# Reshaping a minibinder against a PemK/MazF family toxin

The target is an archaeal PemK/MazF family toxin from a type II toxin-antitoxin system.

Target sequence: MKKGAVWIADLPEGQGHEQKGQRPVIVIGSANGLVVVVPLTSQTNKAIFPYTEIIEPTKENGLSTDSIALIFQIKSIDKKRLQRRIGDLTKEDMKTIDAQVADLLGLSH

Starting binder: MEERIERKIKRLERIFKDARDPKEKKPLIRRFFLIGFNEEGKDAIRKEAQEQLKENPELKRLLKKIFGQ

Predicted structure:
């Protein structure tokens, strides 16, 4: 799976605050049949929280509306749950998200 | 990180720029201040996330490979 790809994924575990059902996600990376993803939401009020980023729609990323990357909800899912690839993030957006994931999880170089 | 926050605020401004309801413009001003305030609380979120990651060694191993650790 290409890092920074935007997919529609089937997220089955919608417990409490988590998104459930088919949602756009950002691929952070993959190995061994698993993919690490960051969910996207159209609920723009989520932008006030730490570890969220506003992702503007572009022709390349396939998003139809302003979306919020919920970096604090990063998770691994089975690759089979990736249903349809809709695009790729810009290099700038992917760089910002990578830095936030690394900061959140203590993954420094 | 101030540059990242400034970008976030500018993008939020664009989202509400087409808002023709004056009430939506007022919440945007409050959102500027809330973004700055909430960033001061990110250490607690980071600590919780890292503790949860310790309880998921498979995910931790994947992320370390992805980030080159």
């Amino acid at each position: 799976m290409k890092k920074g790809a935007v997919w529609i994924a089937d997220l089955p575990e919608g417990q409490g605050h988590e998104q459930k059902g088919q949602r756009p996600v950002i691929v952070i990376g993959s190995a061994n049949g698993l993919v690490v993803v960051v969910p996207l939401t159209s609920q723009t009020n989520k932008a006030i929280f730490p570890y969220t980023e506003i992702i503007e729609p572009t022709k390349e990323n396939g998003l139809s509306t302003d979306s919020i990357a919920l970096i604090f909800q990063i998770k691994s899912i089975d690759k089979k749950r990736l249903q349809r690839r809709i695009g790729d993030l810009t290099k700038e957006d992917m760089k910002t998200i990578d830095a936030q994931v690394a900061d959140l999880l203590g993954l420094s170089h | 990180m101030e540059e990242r926050i400034e970008r976030k605020i500018k993008r939020l401004e664009r989202i509400f720029k087409d808002a023709r309801d004056p009430k939506e413009k007022k919440p945007l001003i409050r959102r500027f201040f809330l973004i700055g305030f909430n960033e001061e609380g990110k250490d607690a979120i980071r600590k919780e996330a890292q503790e949860q990651l310790k309880e998921n060694p498979e995910l931790k191993r994947l992320l370390k490979k992805i980030f080159g650790q």

Every structure and outcome here is a computer prediction, not a laboratory measurement.

## Round 1

Will Leu63Glu + Phe67Leu + Gln69Ala let the binder engage the target more strongly? No, far less strongly, the prediction says.

In the starting design, our first baseline, Leu63 and Phe67 of helix 3 cover a greasy target patch including Ile28, Val36, Val101 and Leu107, while Gln69 hydrogen-bonds to the backbone of target Ser108. The variant has no reliable placement. Burying a charge and shrinking an aromatic side chain are both plausible causes.

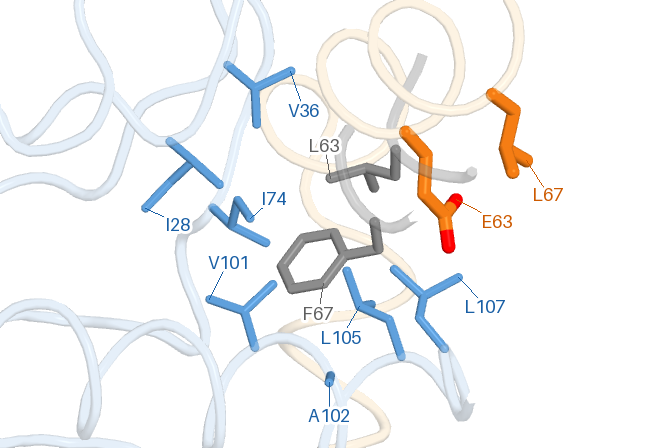
Phe67Leu and Leu63Glu overlaid on the earlier pose near target Ile28, Val36, Val101 and Leu107, with old side chains gray, new ones orange and target residues blue. These views use one predicted model apiece and draw its polar contacts as dashes; a bond that most other predictions lack is treated as absent in the text.

## Round 2

Is Arg7Glu + Arg14Leu + Lys42Trp harmful or helpful to the modelled complex? Very harmful.

Binder Arg7 and Arg14, on helix 1, form salt bridges with target Glu92 and Glu56, and Lys42, on helix 2, rests against target Pro50 and Tyr51. The variant's position is uncertain, but removing positive charges and adding a negative one probably suits this acidic surface poorly.

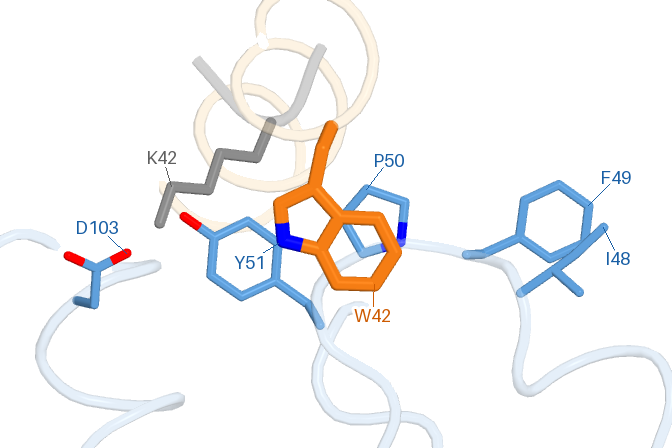
Lys42Trp overlaid on the earlier pose near target Pro50, Tyr51 and Asp103.

## Round 3

Does Ile15Pro + Ile45Val + Gln69His weaken or strengthen the predicted grip? It weakens it.

Binder Ile15 lies against target Ile54 and Asp66, and Ile45 against target Pro50 and Tyr51. No trustworthy pose emerges. Proline may disrupt helix 1, valine has less reach, and histidine may miss Gln69's hydrogen bond, but these effects cannot be separated.

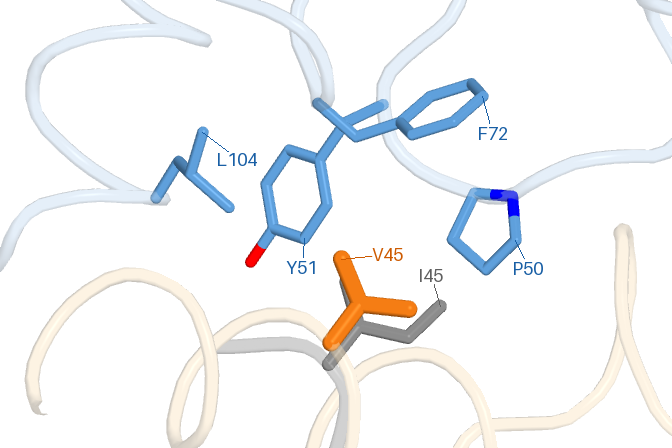
Ile45Val near target Pro50, Tyr51, Phe72 and Leu104.

## Round 4

Is Lys8Gln + Arg11Gln + Gln69Met likely to make the binder stickier? No, it is predicted to be less sticky.

On helix 1, Lys8 hydrogen-bonds to the backbone of target Ala47, Phe49 and Thr52, while Arg11 forms salt bridges with target Glu56 and Asp93. Neutral glutamines may be poor substitutes, though the variant docks too uncertainly to tell, and the binder's tail changes too.

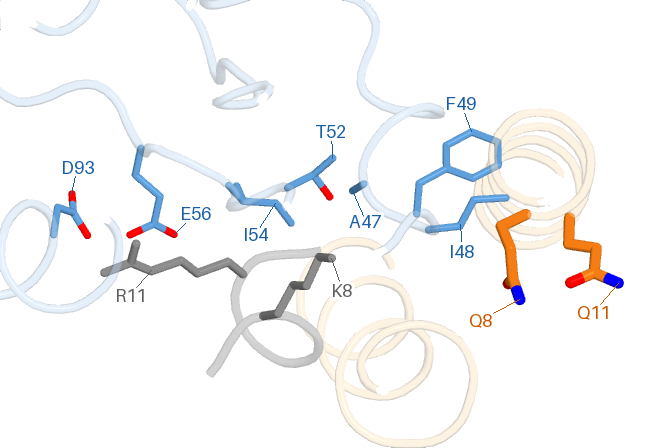
Arg11Gln and Lys8Gln overlaid on the earlier pose near target Ala47, Phe49, Thr52, Glu56 and Asp93.

## Round 5

Does Leu62Met weaken binding? No, predicted binding looks about the same.

Leu62, on binder helix 3, touches target Ala31 and Val36. Methionine keeps Ala31 and trades Val36 for target Ser30 and Leu34, while binder Leu63 loses touch with target Leu107. This spot seems to accept either hydrophobic side chain. The starting design remains the baseline.

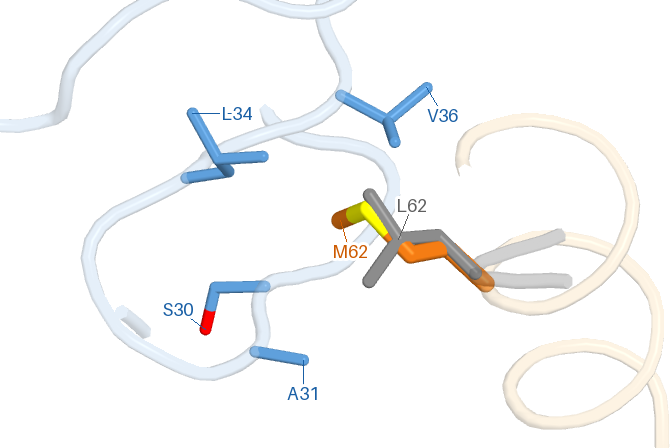
Leu62Met beside target Ser30, Ala31, Leu34 and Val36.

## Round 6

Would Lys8Ala be a step backward? Yes, predicted binding worsens sharply.

Binder Lys8 reaches the backbone of target Ala47, Phe49 and Thr52, bonds to Thr52's side chain and leans on target Ile54. Alanine has neither the length nor the amino group for this, and the binder no longer finds a dependable pose. Since this change stands alone, it points to Lys8 as an anchor.

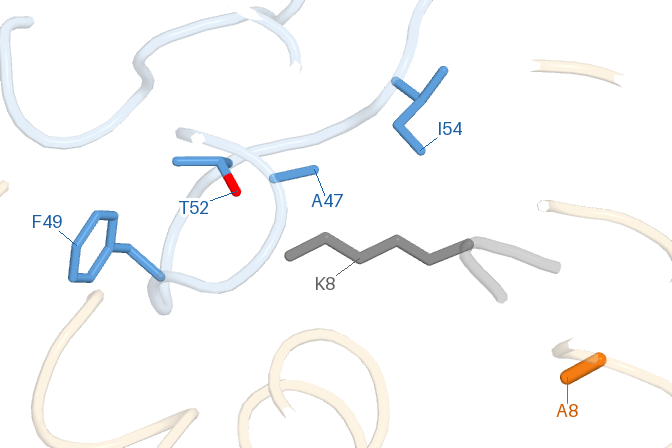
Lys8Ala overlaid on the earlier pose near target Ala47, Phe49, Thr52 and Ile54.

## Round 7

Will Arg11Lys + Gly36Lys + Phe67Tyr let the binder engage the target more strongly? Yes, much more strongly in the prediction.

Binder Tyr67 keeps most of phenylalanine's packing and adds a hydrogen bond to target Asp98, as suits a greasy patch with a polar rim. Lys11 retains arginine's bond to the backbone of target Ile54, though not its salt bridges here. Lys36 makes no lasting contact but may stabilize helix 2. Binder Arg4 and Arg7 lose some contacts.

Tyrosine is a tempting explanation, but it is not tested alone. All three changes enter the baseline.

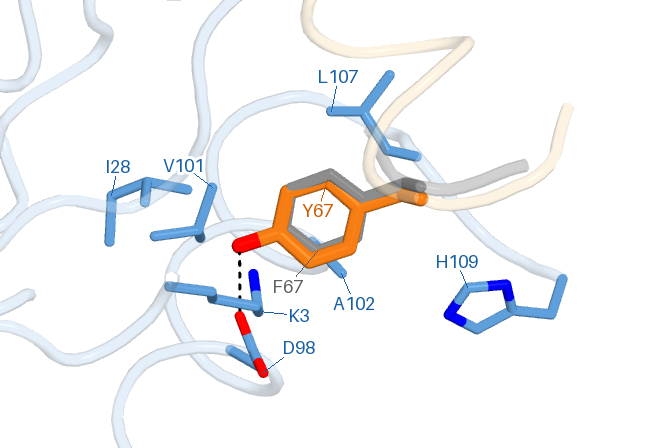
Phe67Tyr among target Ile28, Asp98, Val101 and Leu107.

## Round 8

Is Asp18Arg harmful or helpful to the modelled complex? Helpful.

Binder Asp18, on helix 1, has no steady partner. Arginine forms salt bridges with target Glu56 and Asp66, while neighboring binder Arg14 gives up its bridge to Asp66. Placing a long, positive side chain near two acids probably explains the gain. Arg18 joins the baseline.

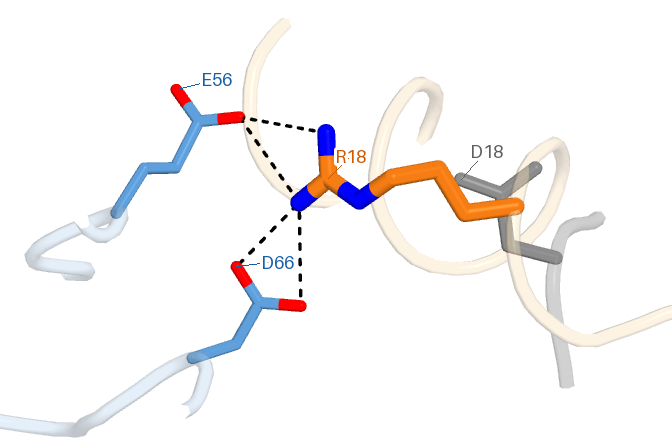
Asp18Arg beside target Glu56 and Asp66.

## Round 9

Does Ile15Leu + Phe33Val + Glu40Ala weaken or strengthen the predicted grip? It weakens it.

Binder Leu15 keeps target Asp66 but trades target Ile54 for Thr44. Binder Lys8 also loses Ile54, and Arg4 loses its hydrogen bond to target Gln100. Positions 33 and 40 of helix 2 have no steady target contact before or after, so the contacts do not identify a culprit.

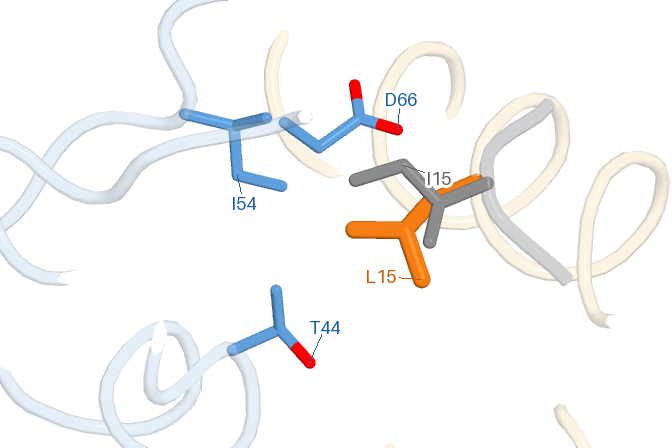
Ile15Leu near target Thr44, Ile54 and Asp66.

## Round 10

Is Gln69Met likely to make the binder stickier? No, the prediction is less sticky.

The binder's terminal Gln69 touches target Leu107 and Ser108 and hydrogen-bonds to the Ser108 backbone. Methionine keeps only Leu107, and distant binder Arg4 loses its salt bridge to target Glu53. The tail seems to benefit from glutamine's amide, consistent with the earlier setbacks that included alanine, histidine or methionine here.

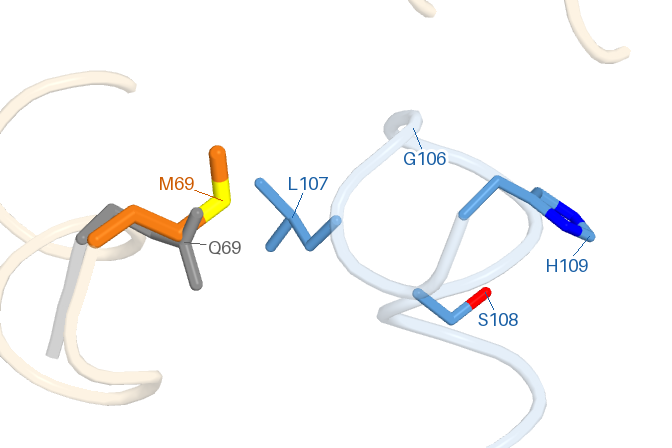
Gln69Met beside target Leu107, Ser108 and His109.

## Round 11

Does Lys11Met + Leu12Val + Arg46Lys weaken binding? Yes, severely, according to the prediction.

In the current baseline, Lys11 bonds to the backbone of target Ile54 and pairs with target Asp93, while Leu12 rests on Ile54. Arg46, on helix 2, bonds to target Tyr51 and to both the backbone and side chain of target Asp103. The variant cannot be placed confidently. Methionine lacks the charge, valine is shorter, and lysine may not reproduce arginine's branching network.

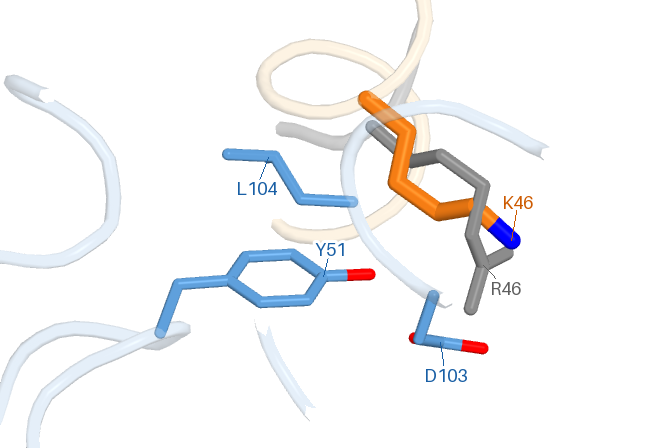
Arg46Lys near target Tyr51, Asp103 and Leu104.

## Round 12

Would Arg4His + Leu34Tyr + Lys65His be a step backward? Yes, modelled binding worsens.

Binder Arg4 forms a salt bridge with target Glu53 and a hydrogen bond with target Gln100. The shorter, mostly neutral histidine merely touches Gln100. Binder Tyr34 rests on target Ile48 as leucine does, and position 65 only grazes target Ala31 either way. Losing arginine is a plausible cause, even though binder Lys11 picks up Glu53.

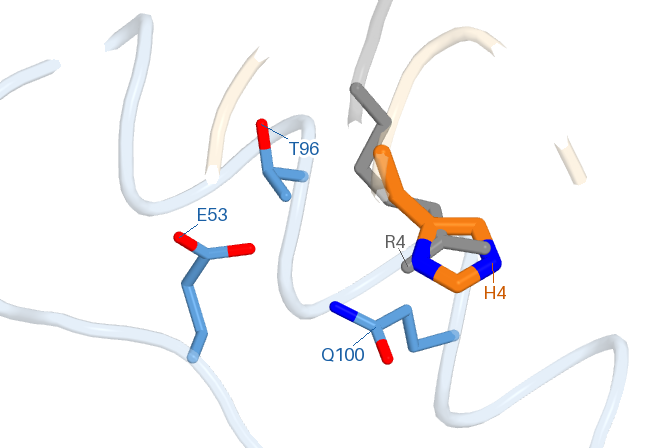
Arg4His near target Glu53, Thr96 and Gln100.

## Round 13

Will Lys8Leu + Glu39Arg + Leu53Lys let the binder engage the target more strongly? No, it is predicted to bind far less strongly.

Binder Leu8 loses lysine's hydrogen bonds and just brushes target Ile54. Arg39 loses glutamate's faint contact with target Pro50 and Tyr51, and Lys53 swaps packing against target Leu105 for a bond to its backbone. Binder Phe32 and Lys36 gain contacts around target Ala47, apparently without compensating. Given round 6, the missing Lys8 is the leading suspect.

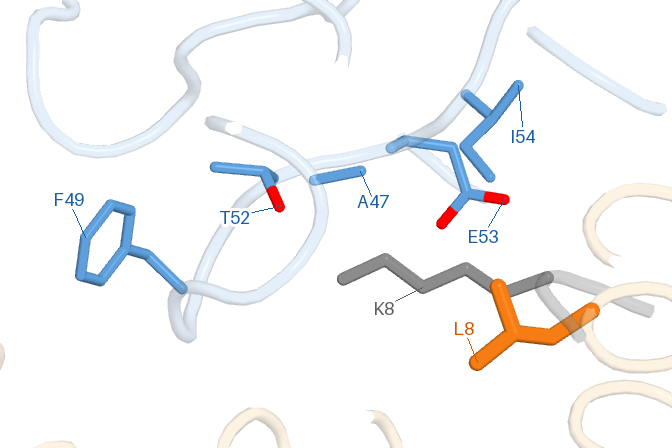
Lys8Leu near target Ala47, Phe49, Thr52 and Ile54.

## Round 14

Is Lys11Pro + Lys42Phe + Leu53Ile harmful or helpful to the predicted complex? Very harmful.

The changes replace binder residues that meet target Ile54 and Asp93 (Lys11), Pro50 and Tyr51 (Lys42), and Leu105 (Leu53). No convincing pose remains to inspect. Proline could kink helix 1 as well as removing a charge, and the other two changes may contribute.

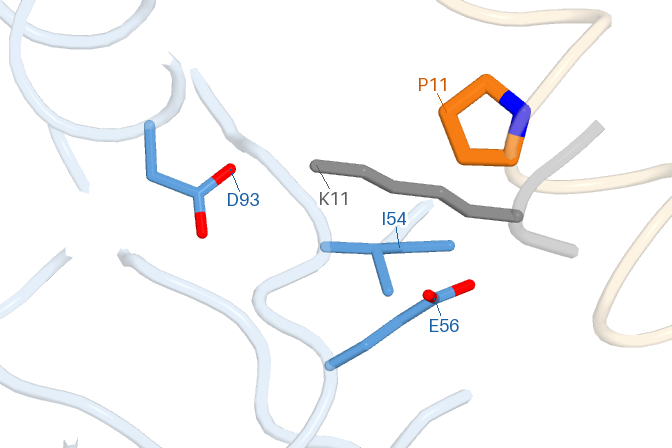
Lys11Pro near target Ile54, Glu56 and Asp93.

## Round 15

Does Arg4Glu + Phe16Val + Ala19Gln weaken or strengthen the predicted grip? It weakens it greatly.

Binder Glu4 loses arginine's bonds to target Glu53 and Gln100, and only skims target Ala99 and Gln100. Position 16 has no steady target contact either way, and Gln19 gains only a light touch on target Thr44 and Asp66. Repulsion from Glu53 is a reasonable guess, though losing Phe16 might also disturb the binder's fold.

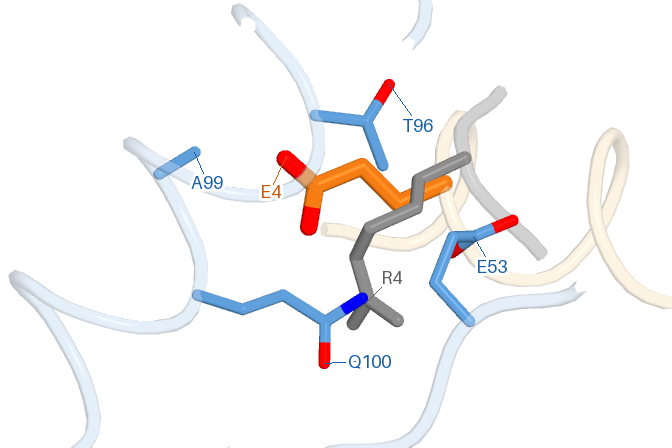
Arg4Glu near target Glu53, Ala99 and Gln100.

## Round 16

Is Ile15Leu + Phe32Lys + Gln52Arg likely to make the binder stickier? Yes, it is predicted to be stickier.

On helix 2, Arg52 reaches the backbone of target Phe72 with a hydrogen bond, where glutamine has no steady contact. Position 32 has no regular partner before or after. Binder Leu15 again trades target Ile54 for Thr44. Because that change also appears in round 9's setback, its companions probably decide the outcome, with Arg52 a plausible but unproven contributor. All three changes are kept.

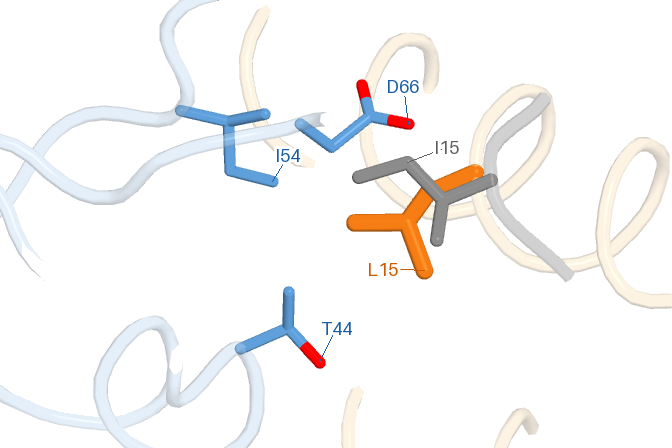
Ile15Leu beside target Thr44, Ile54 and Asp66.

## What this target wants

The best design comes from round 16 and carries Arg11Lys + Ile15Leu + Asp18Arg + Phe32Lys + Gly36Lys + Gln52Arg + Phe67Tyr. It is predicted to bind far better than the start, with a confidently modelled interface.

Final binder: MEERIERKIKKLERLFKRARDPKEKKPLIRRKFLIKFNEEGKDAIRKEAQERLKENPELKRLLKKIYGQ

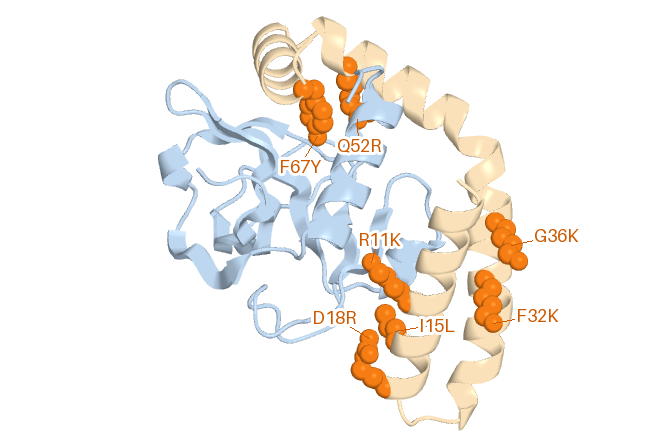
The whole final complex, with the target pale blue, the binder pale orange and side chains that differ from the start as orange spheres.

On helix 1, the predictions favor long, positive side chains. Lys8 anchors the binder to the backbone of target Ala47, Phe49 and Thr52. Lys11, Arg14 and Arg18 meet target Glu56, Asp66 and Asp93, and Arg4 bonds to target Gln100.

On helix 2, the favored design places hydrophobic residues 34, 35, 45, 49 and 53 against target Ile48, Pro50, Tyr51, Leu104 and Leu105. Lys42 and Arg46 pair with target Asp103, and Arg52 reaches the backbone of target Phe72.

On helix 3, the predictions favor hydrophobic cover for target Ile28, Val36 and Val101, with leucine or methionine at 62 and a tyrosine at 67 that also bonds to target Asp98. Glutamine at 69 ties the tail to target Ser108.

The clearest predicted penalties, each from a lone change, come from trimming Lys8 and removing Gln69's amide. The combined changes also caution against acids facing the target's acidic surface, charge in its greasy patch, and proline within helix 1.